Researcher: The target is a CARD domain-containing protein from Branchiostoma: MKDSLLQILQLHRLDLVVNLSYNIDTVVDYLYRGEVITREEKDTIICHGRQEDRVKCLLDILETKDDDAFYDFRDILVKTGPPHLPLLLDGKTCVSSDQSSKTTGKS

The starting design is an 87-residue minibinder: QPILNFSSEELKEWFKKQGKNGVKEFFKEVEKELGKKIFKKIMEKKSPEIVKKNLQKVAEEDPDVAVKYMKSWIKYFKAELLKELNQ

A model of the two together, with the target as the first chain:
Amino acid sequence: MKDSLLQILQLHRLDLVVNLSYNIDTVVDYLYRGEVITREEKDTIICHGRQEDRVKCLLDILETKDDDAFYDFRDILVKTGPPHLPLLLDGKTCVSSDQSSKTTGKS
Amino acid sequence: QPILNFSSEELKEWFKKQGKNGVKEFFKEVEKELGKKIFKKIMEKKSPEIVKKNLQKVAEEDPDVAVKYMKSWIKYFKAELLKELNQ
Repeated sequence: MKDSLLQILQLHRLDLVVNLSYNIDTVVDYLYRGEVITREEKDTIICHGRQEDRVKCLLDILETKDDDAFYDFRDILVKTGPPHLPLLLDGKTCVSSDQSSKTTGKS
Repeated sequence: QPILNFSSEELKEWFKKQGKNGVKEFFKEVEKELGKKIFKKIMEKKSPEIVKKNLQKVAEEDPDVAVKYMKSWIKYFKAELLKELNQ
């Protein structure tokens, strides 16, 4: 996925691990049913005994995917989880600079 | 007092008084305050039964986190209500 989306996931990784761990199995199930992750990737995630480790595994896998995987992940959080989680992925409250396509080296 | 106006401590004490149905009672109280029409419209973007089941699981594992998530829901409902009233 593009660097601006990777940076959002990496900036909020600790918050995602803590707040997503309670809902991780729901999120993984939705990602698998939506064909964002493979069966092998799902099995790898759920093999972890601790919920926080499942979230870390999922985030590592998502970072290898395309931009559509990021937006599918965010949409699942909107539908299924507490409403503050998808806000982490909007970038509006990000304290670090957003290095998106706006800064394509022209300024 | 309306549940949407609870302080963090009021919400925590209210939730402690609920039995095993505390999450269901939380959303029931919110629906009562918003009215059925507005509550239904706000929840259309969500999977409400999944939301409630997941929050119930959180409440069983860590009630303090469940209260924190209910505070997040209160902020969300207040923001969405203002959007509905400004239409």

Where do they meet?

Modeller: Binder helices 4 and 5, with the loop before helix 4, cover two stretches of the target. One carries Asn19, Tyr22, Asn23, Thr26 and Tyr30, and the other runs from Val78 to His84. All structures and binding effects here are computed predictions, so experiments might show something different.

Researcher: Call the best design so far the reference, and make each edit on that binder. What is the verdict on Ser47 to Trp, in the loop: tighter, looser or the same?

Modeller: Much looser, by prediction. Ser47 makes a backbone-to-backbone hydrogen bond with target Lys79, while the variant has no reliable bound arrangement. Tryptophan could make that bond too, so its bulky ring may be what the loop cannot accommodate.

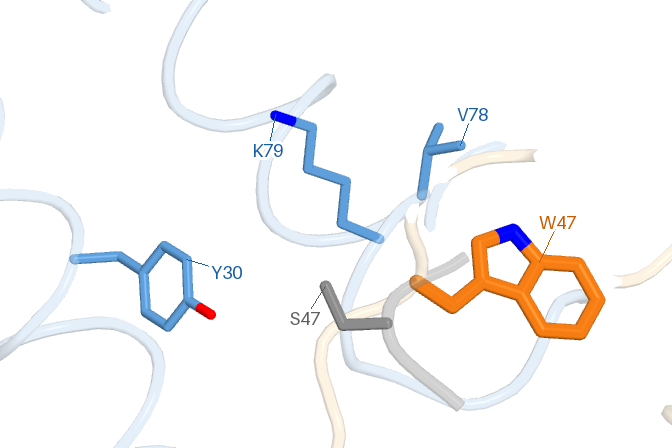
Ser47 to Trp overlaid on the reference pose, with the old side chain gray, the new one orange, and target Tyr30, Val78 and Lys79 blue. Throughout, dashed lines are the polar contacts of just the one model drawn; the text follows the consensus of the predictions, so the two can differ.

Researcher: Does Ser72 to His, in helix 5, improve on the reference?

Modeller: Yes, predicted binding improves greatly, and this becomes the reference. Serine packs against target His84 and hydrogen-bonds to its backbone and side chain. Histidine gives up those bonds but rests against both Pro83 and His84, and binder Asn54 gains a backbone hydrogen bond to target Asn23. The ring's broader surface may suit this patch in this design.

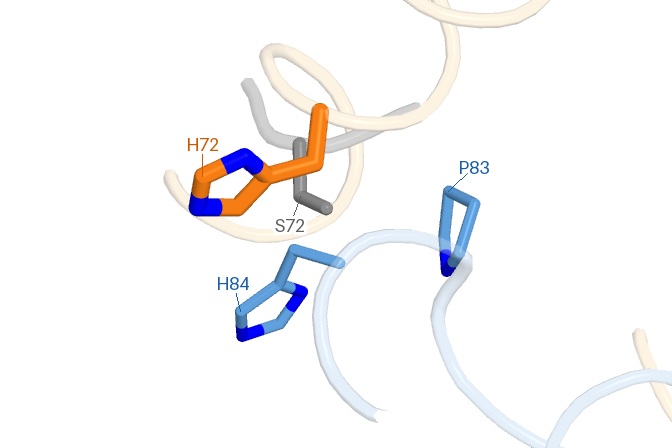
Ser72 to His, with target Pro83 and His84.

Researcher: Is Val51 to Ile, in helix 4, likely to gain or lose affinity?

Modeller: Likely to lose it. Either residue sits against target Thr80, but the backbone bond from binder Asn54 to target Asn23 disappears. The extra carbon may nudge the helix out of place.

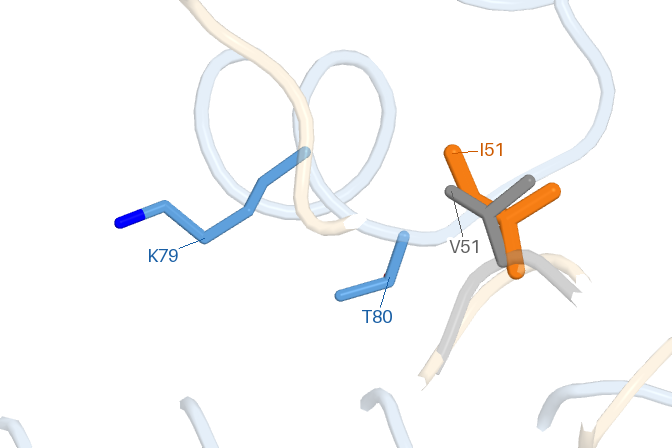
Val51 to Ile, with target Lys79 and Thr80.

Researcher: Tyr69 to Lys, in helix 5: tighter, looser or the same?

Modeller: Far looser in the prediction. Tyrosine hydrogen-bonds to target Asn19 and lies against Pro82 and His84. With lysine, no dependable pose emerges. A flexible, charged chain is probably a poor substitute for a flat ring tipped with a hydroxyl.

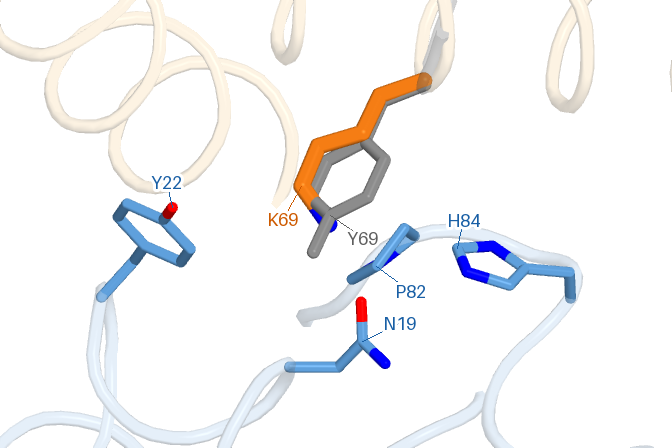
Tyr69 to Lys on the reference pose, with target Asn19, Tyr22, Pro82 and His84.

Researcher: Does binding improve with Ile50 to Arg, in helix 4?

Modeller: No, modelled binding declines sharply. Isoleucine leans on target Thr80, and the arginine variant cannot be placed with confidence. A long, charged side chain may fit badly where a compact hydrocarbon meets the target.

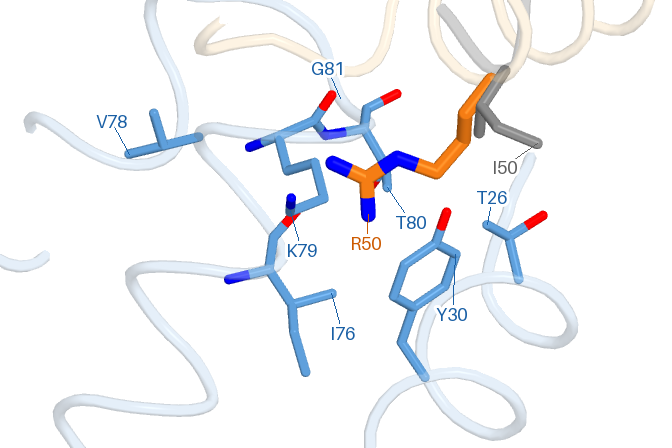
Ile50 to Arg on the reference pose, with target residues including Thr26, Tyr30, Lys79 and Thr80.

Researcher: Assess His72 to Ser together with Ala79 to Lys, both in helix 5.

Modeller: Likely to lose a great deal of affinity. Ser72 recovers its hydrogen bonds to target His84 but loses Pro83, and binder Asn54 loses its backbone bond to target Asn23. Binder position 79 makes no lasting contact as either residue. Restoring serine alone recreates the starting design, which could explain the drop without any harm from the lysine.

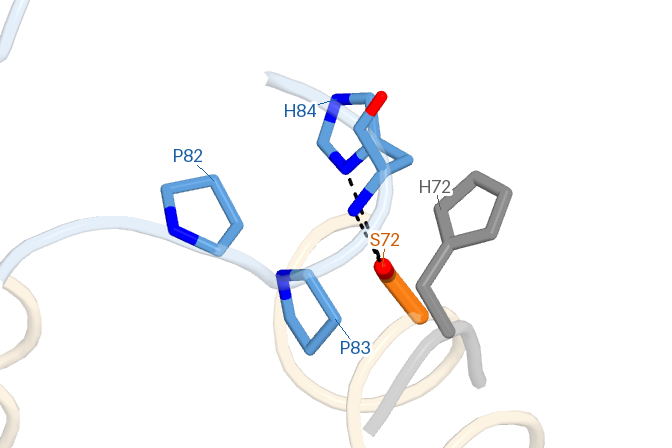
His72 to Ser, with target Pro82, Pro83 and His84.

Researcher: What is the verdict on Asn54 to Leu, in helix 4, combined with Tyr69 to Val?

Modeller: Predicted to be much looser. Asn54 links both target stretches, hydrogen-bonding to Asn23, Thr26 and the backbone of Thr80, while Tyr69 bonds to target Asn19. Neither new side chain can hydrogen-bond, and the variant finds no convincing pose. The effects of the two edits cannot be separated.

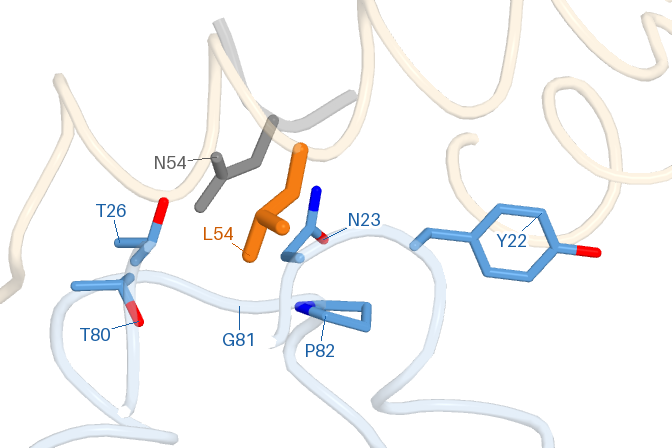
Asn54 to Leu on the reference pose, with target residues including Asn23, Thr26 and Thr80.

Researcher: Is Asn54 to Lys an improvement on the reference?

Modeller: No, computed binding falls steeply. The network around target Asn23, Thr26 and Thr80 gives way to an uncertain pose. Asparagine's short amide both donates and accepts hydrogen bonds, whereas lysine is longer, charged and only donates, so polarity alone seems insufficient.

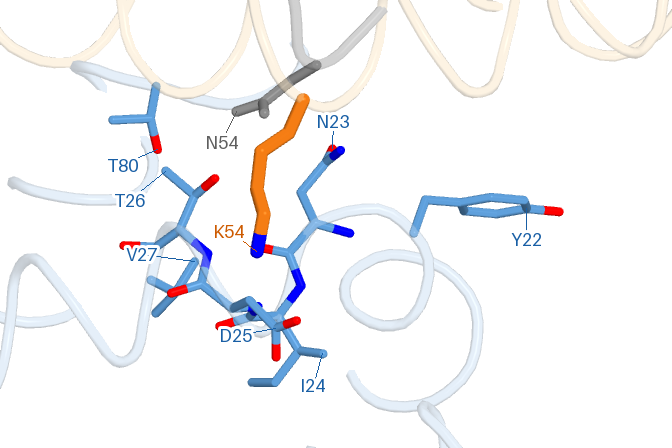
Asn54 to Lys on the reference pose, with target residues including Asn23, Asp25, Thr26 and Thr80.

Researcher: Would Tyr69 to Met gain or lose affinity?

Modeller: It is expected to lose heavily. Methionine is hydrophobic, but has neither a ring to lay against target Pro82 and His84 nor a hydroxyl for Asn19. No trustworthy pose results, so which loss matters more is unclear.

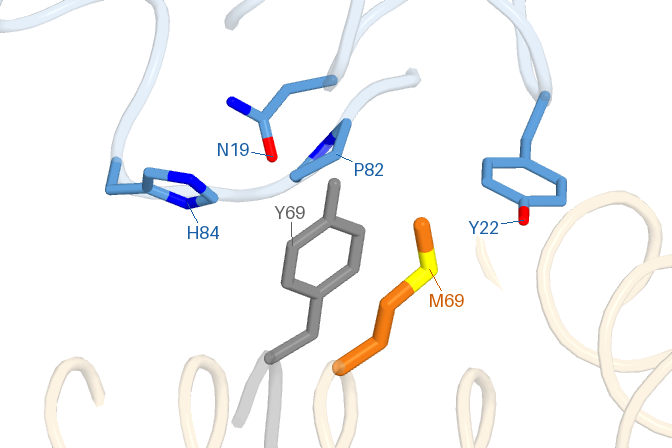
Tyr69 to Met, with target Asn19, Tyr22, Pro82 and His84.

Researcher: And Tyr69 to Ile: tighter, looser or the same?

Modeller: Far looser, as modelled. Isoleucine still touches target Pro82, but loses the packing with His84 and the bond to Asn19. Binder Asn54 also loses its backbone bond to target Asn23. This suggests the position needs tyrosine's reach as well as its nonpolar surface.

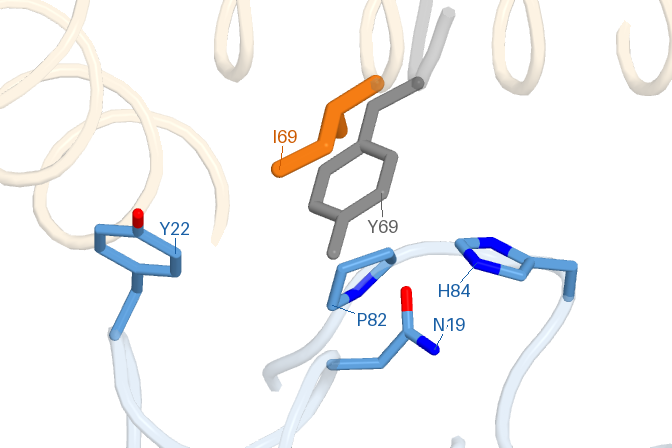
Tyr69 to Ile, with target Asn19, Tyr22, Pro82 and His84.

Researcher: Does Asn54 to Glu bind better than the reference?

Modeller: No, it is predicted to bind far worse. There is no reliable pose to inspect, but glutamate is longer than asparagine and normally only accepts hydrogen bonds. Since both charges fare badly, the space between target Asn23, Thr26 and Thr80 probably favors a small, neutral amide.

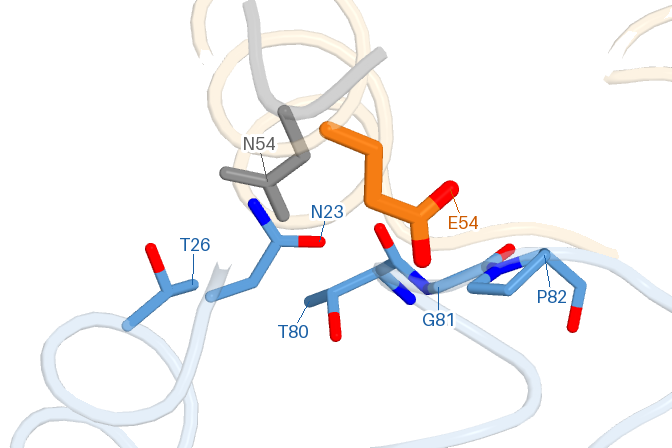
Asn54 to Glu on the reference pose, with target residues including Asn23, Thr26 and Thr80.

Researcher: Assess Glu61 to Asp, in helix 4, with Val65 to Ala, in helix 5.

Modeller: Likely to lose affinity. Both original residues press against target Tyr22. Asp61 keeps that contact and adds a hydrogen bond, but Ala65 only grazes the tyrosine, and binder Asn54 loses its packing and backbone bond with target Asn23. Lost packing may outweigh the new bond, though neither edit is seen alone.

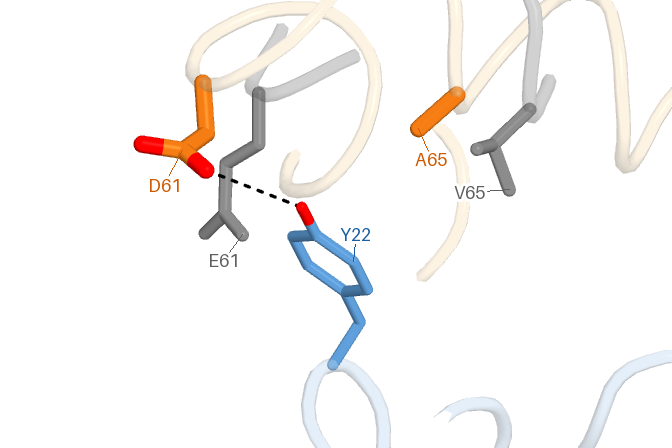
Glu61 to Asp and Val65 to Ala, with target Tyr22.

Researcher: What is the verdict on Ser47 to Glu with Glu61 to Lys?

Modeller: Tighter, by prediction, so both edits join His72 in the new reference. Glu47 keeps the backbone bond with target Lys79 and now packs against that residue too. Their opposite charges may help, although no salt bridge is predicted. Lys61 lies against target Tyr22 as glutamate does. The credit belongs to the pair.

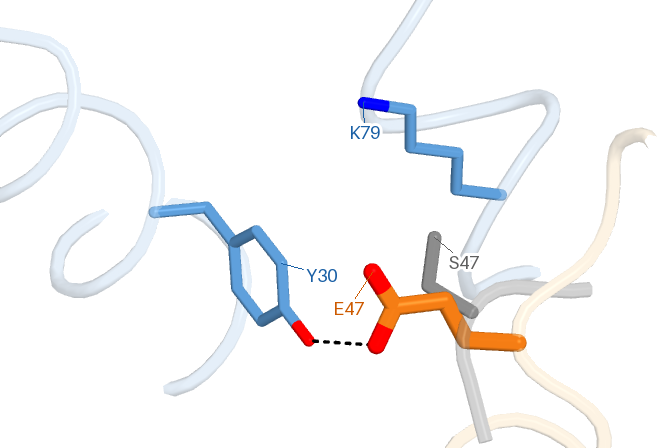
Ser47 to Glu, with target Tyr30 and Lys79.

Researcher: Does Val51 to Leu improve on that reference?

Modeller: No, predicted binding declines greatly. Leucine keeps valine's contact with target Thr80 and reaches Gly81, while binder Ile50 and Tyr69 pick up target Tyr30 and Tyr22, respectively. These added contacts do not explain the loss. As isoleucine also does worse, the space may best fit something of valine's size.

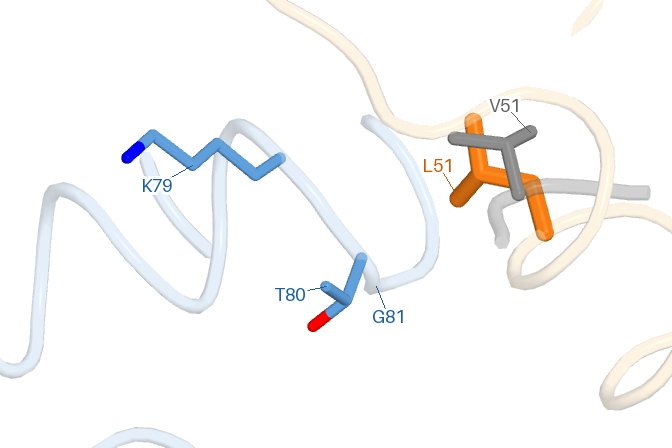
Val51 to Leu, with target Lys79, Thr80 and Gly81.

Researcher: Is affinity likely to rise or fall with Lys46 to Phe, in the loop, plus Trp73 to Tyr, in helix 5?

Modeller: Likely to fall. Position 46 trades a hydrogen bond to the backbone of target Val78 for packing against Pro83. Tyr73 keeps tryptophan's contact with target Pro83 and adds Pro82, and binder Ile50 gains target Tyr30. The lost bond or the smaller ring at 73 could be responsible, but this variant cannot distinguish them.

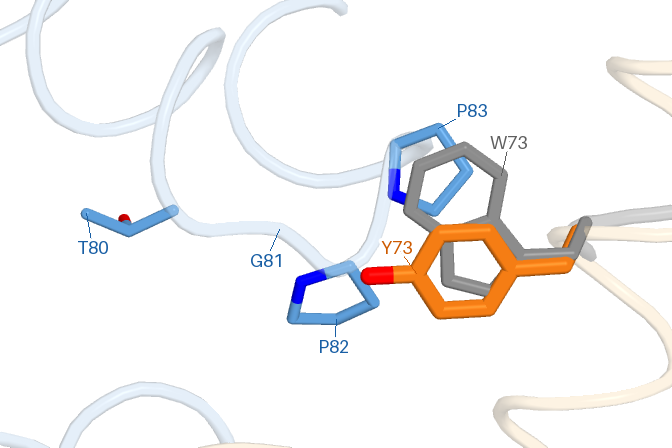
Trp73 to Tyr, with target Thr80, Gly81, Pro82 and Pro83.

Researcher: His72 to Ser on the current reference: tighter, looser or the same?

Modeller: Tighter in the prediction, making this the reference. Serine gives up target Pro83 and restores the hydrogen bonds to His84. This time binder Asn54 keeps its backbone bond to target Asn23. With Glu47 and Lys61 present, histidine may no longer be needed to seat the binder, though the contacts do not establish why the preference reverses.

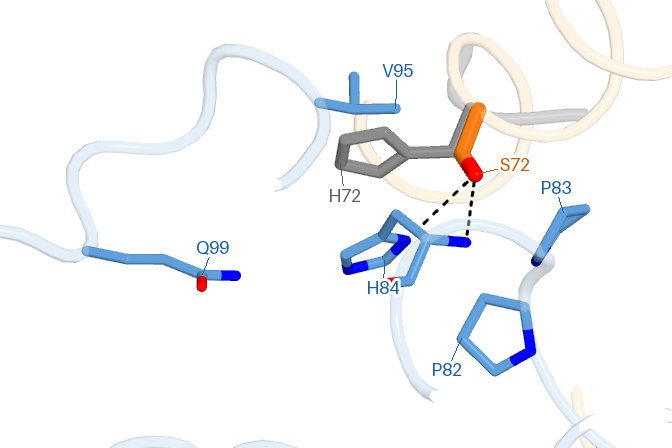
His72 to Ser, with target residues including Pro82, Pro83 and His84.

Researcher: Which design is best overall?

Modeller: The one carrying Ser47 to Glu and Glu61 to Lys, with position 72 back at its original serine. It is predicted to bind far better than the start: QPILNFSSEELKEWFKKQGKNGVKEFFKEVEKELGKKIFKKIMEKKEPEIVKKNLQKVAEKDPDVAVKYMKSWIKYFKAELLKELNQ

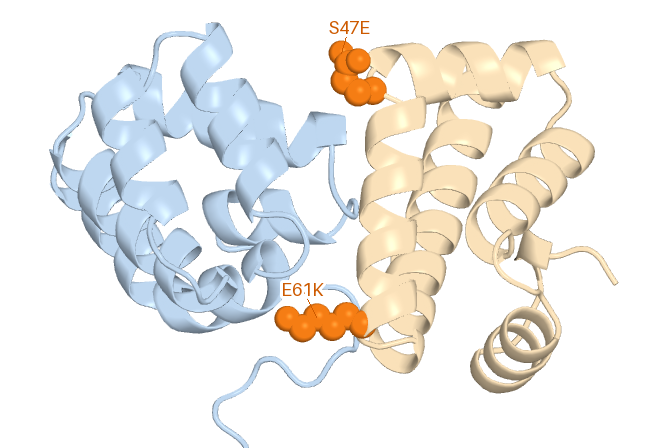
The whole final complex, with the target pale blue, the binder pale orange, and the changed side chains, Glu47 and Lys61, as orange spheres.

Researcher: What does this target want from a binder?

Modeller: The predictions favor two anchors that each span both target stretches. Asn54 offers a short, neutral amide to target Asn23, Thr26 and Thr80, and Tyr69 bonds to target Asn19 while covering Pro82 and His84. They disfavor a charge at 54, and lysine, methionine or isoleucine at 69.

Against target Thr80, they favor hydrophobic Ile50 over arginine, and Val51 over its larger relatives. Around target Tyr22, the best design packs Val58, Lys61, Asp62 and Val65, and shortening 61 and 65 together is disfavored. In the binder loop, Glu47 beside target Lys79 is favored when paired with Lys61, while tryptophan at 47 fares poorly. Lys46 bonds to target Val78, and Trp73 and Tyr76 cover target Pro83, an arrangement preferred to Phe46 with Tyr73.

Binder position 72, beside target His84, depends on context: the predictions favor histidine in the starting design, but hydrogen-bonding serine once Glu47 and Lys61 are in place.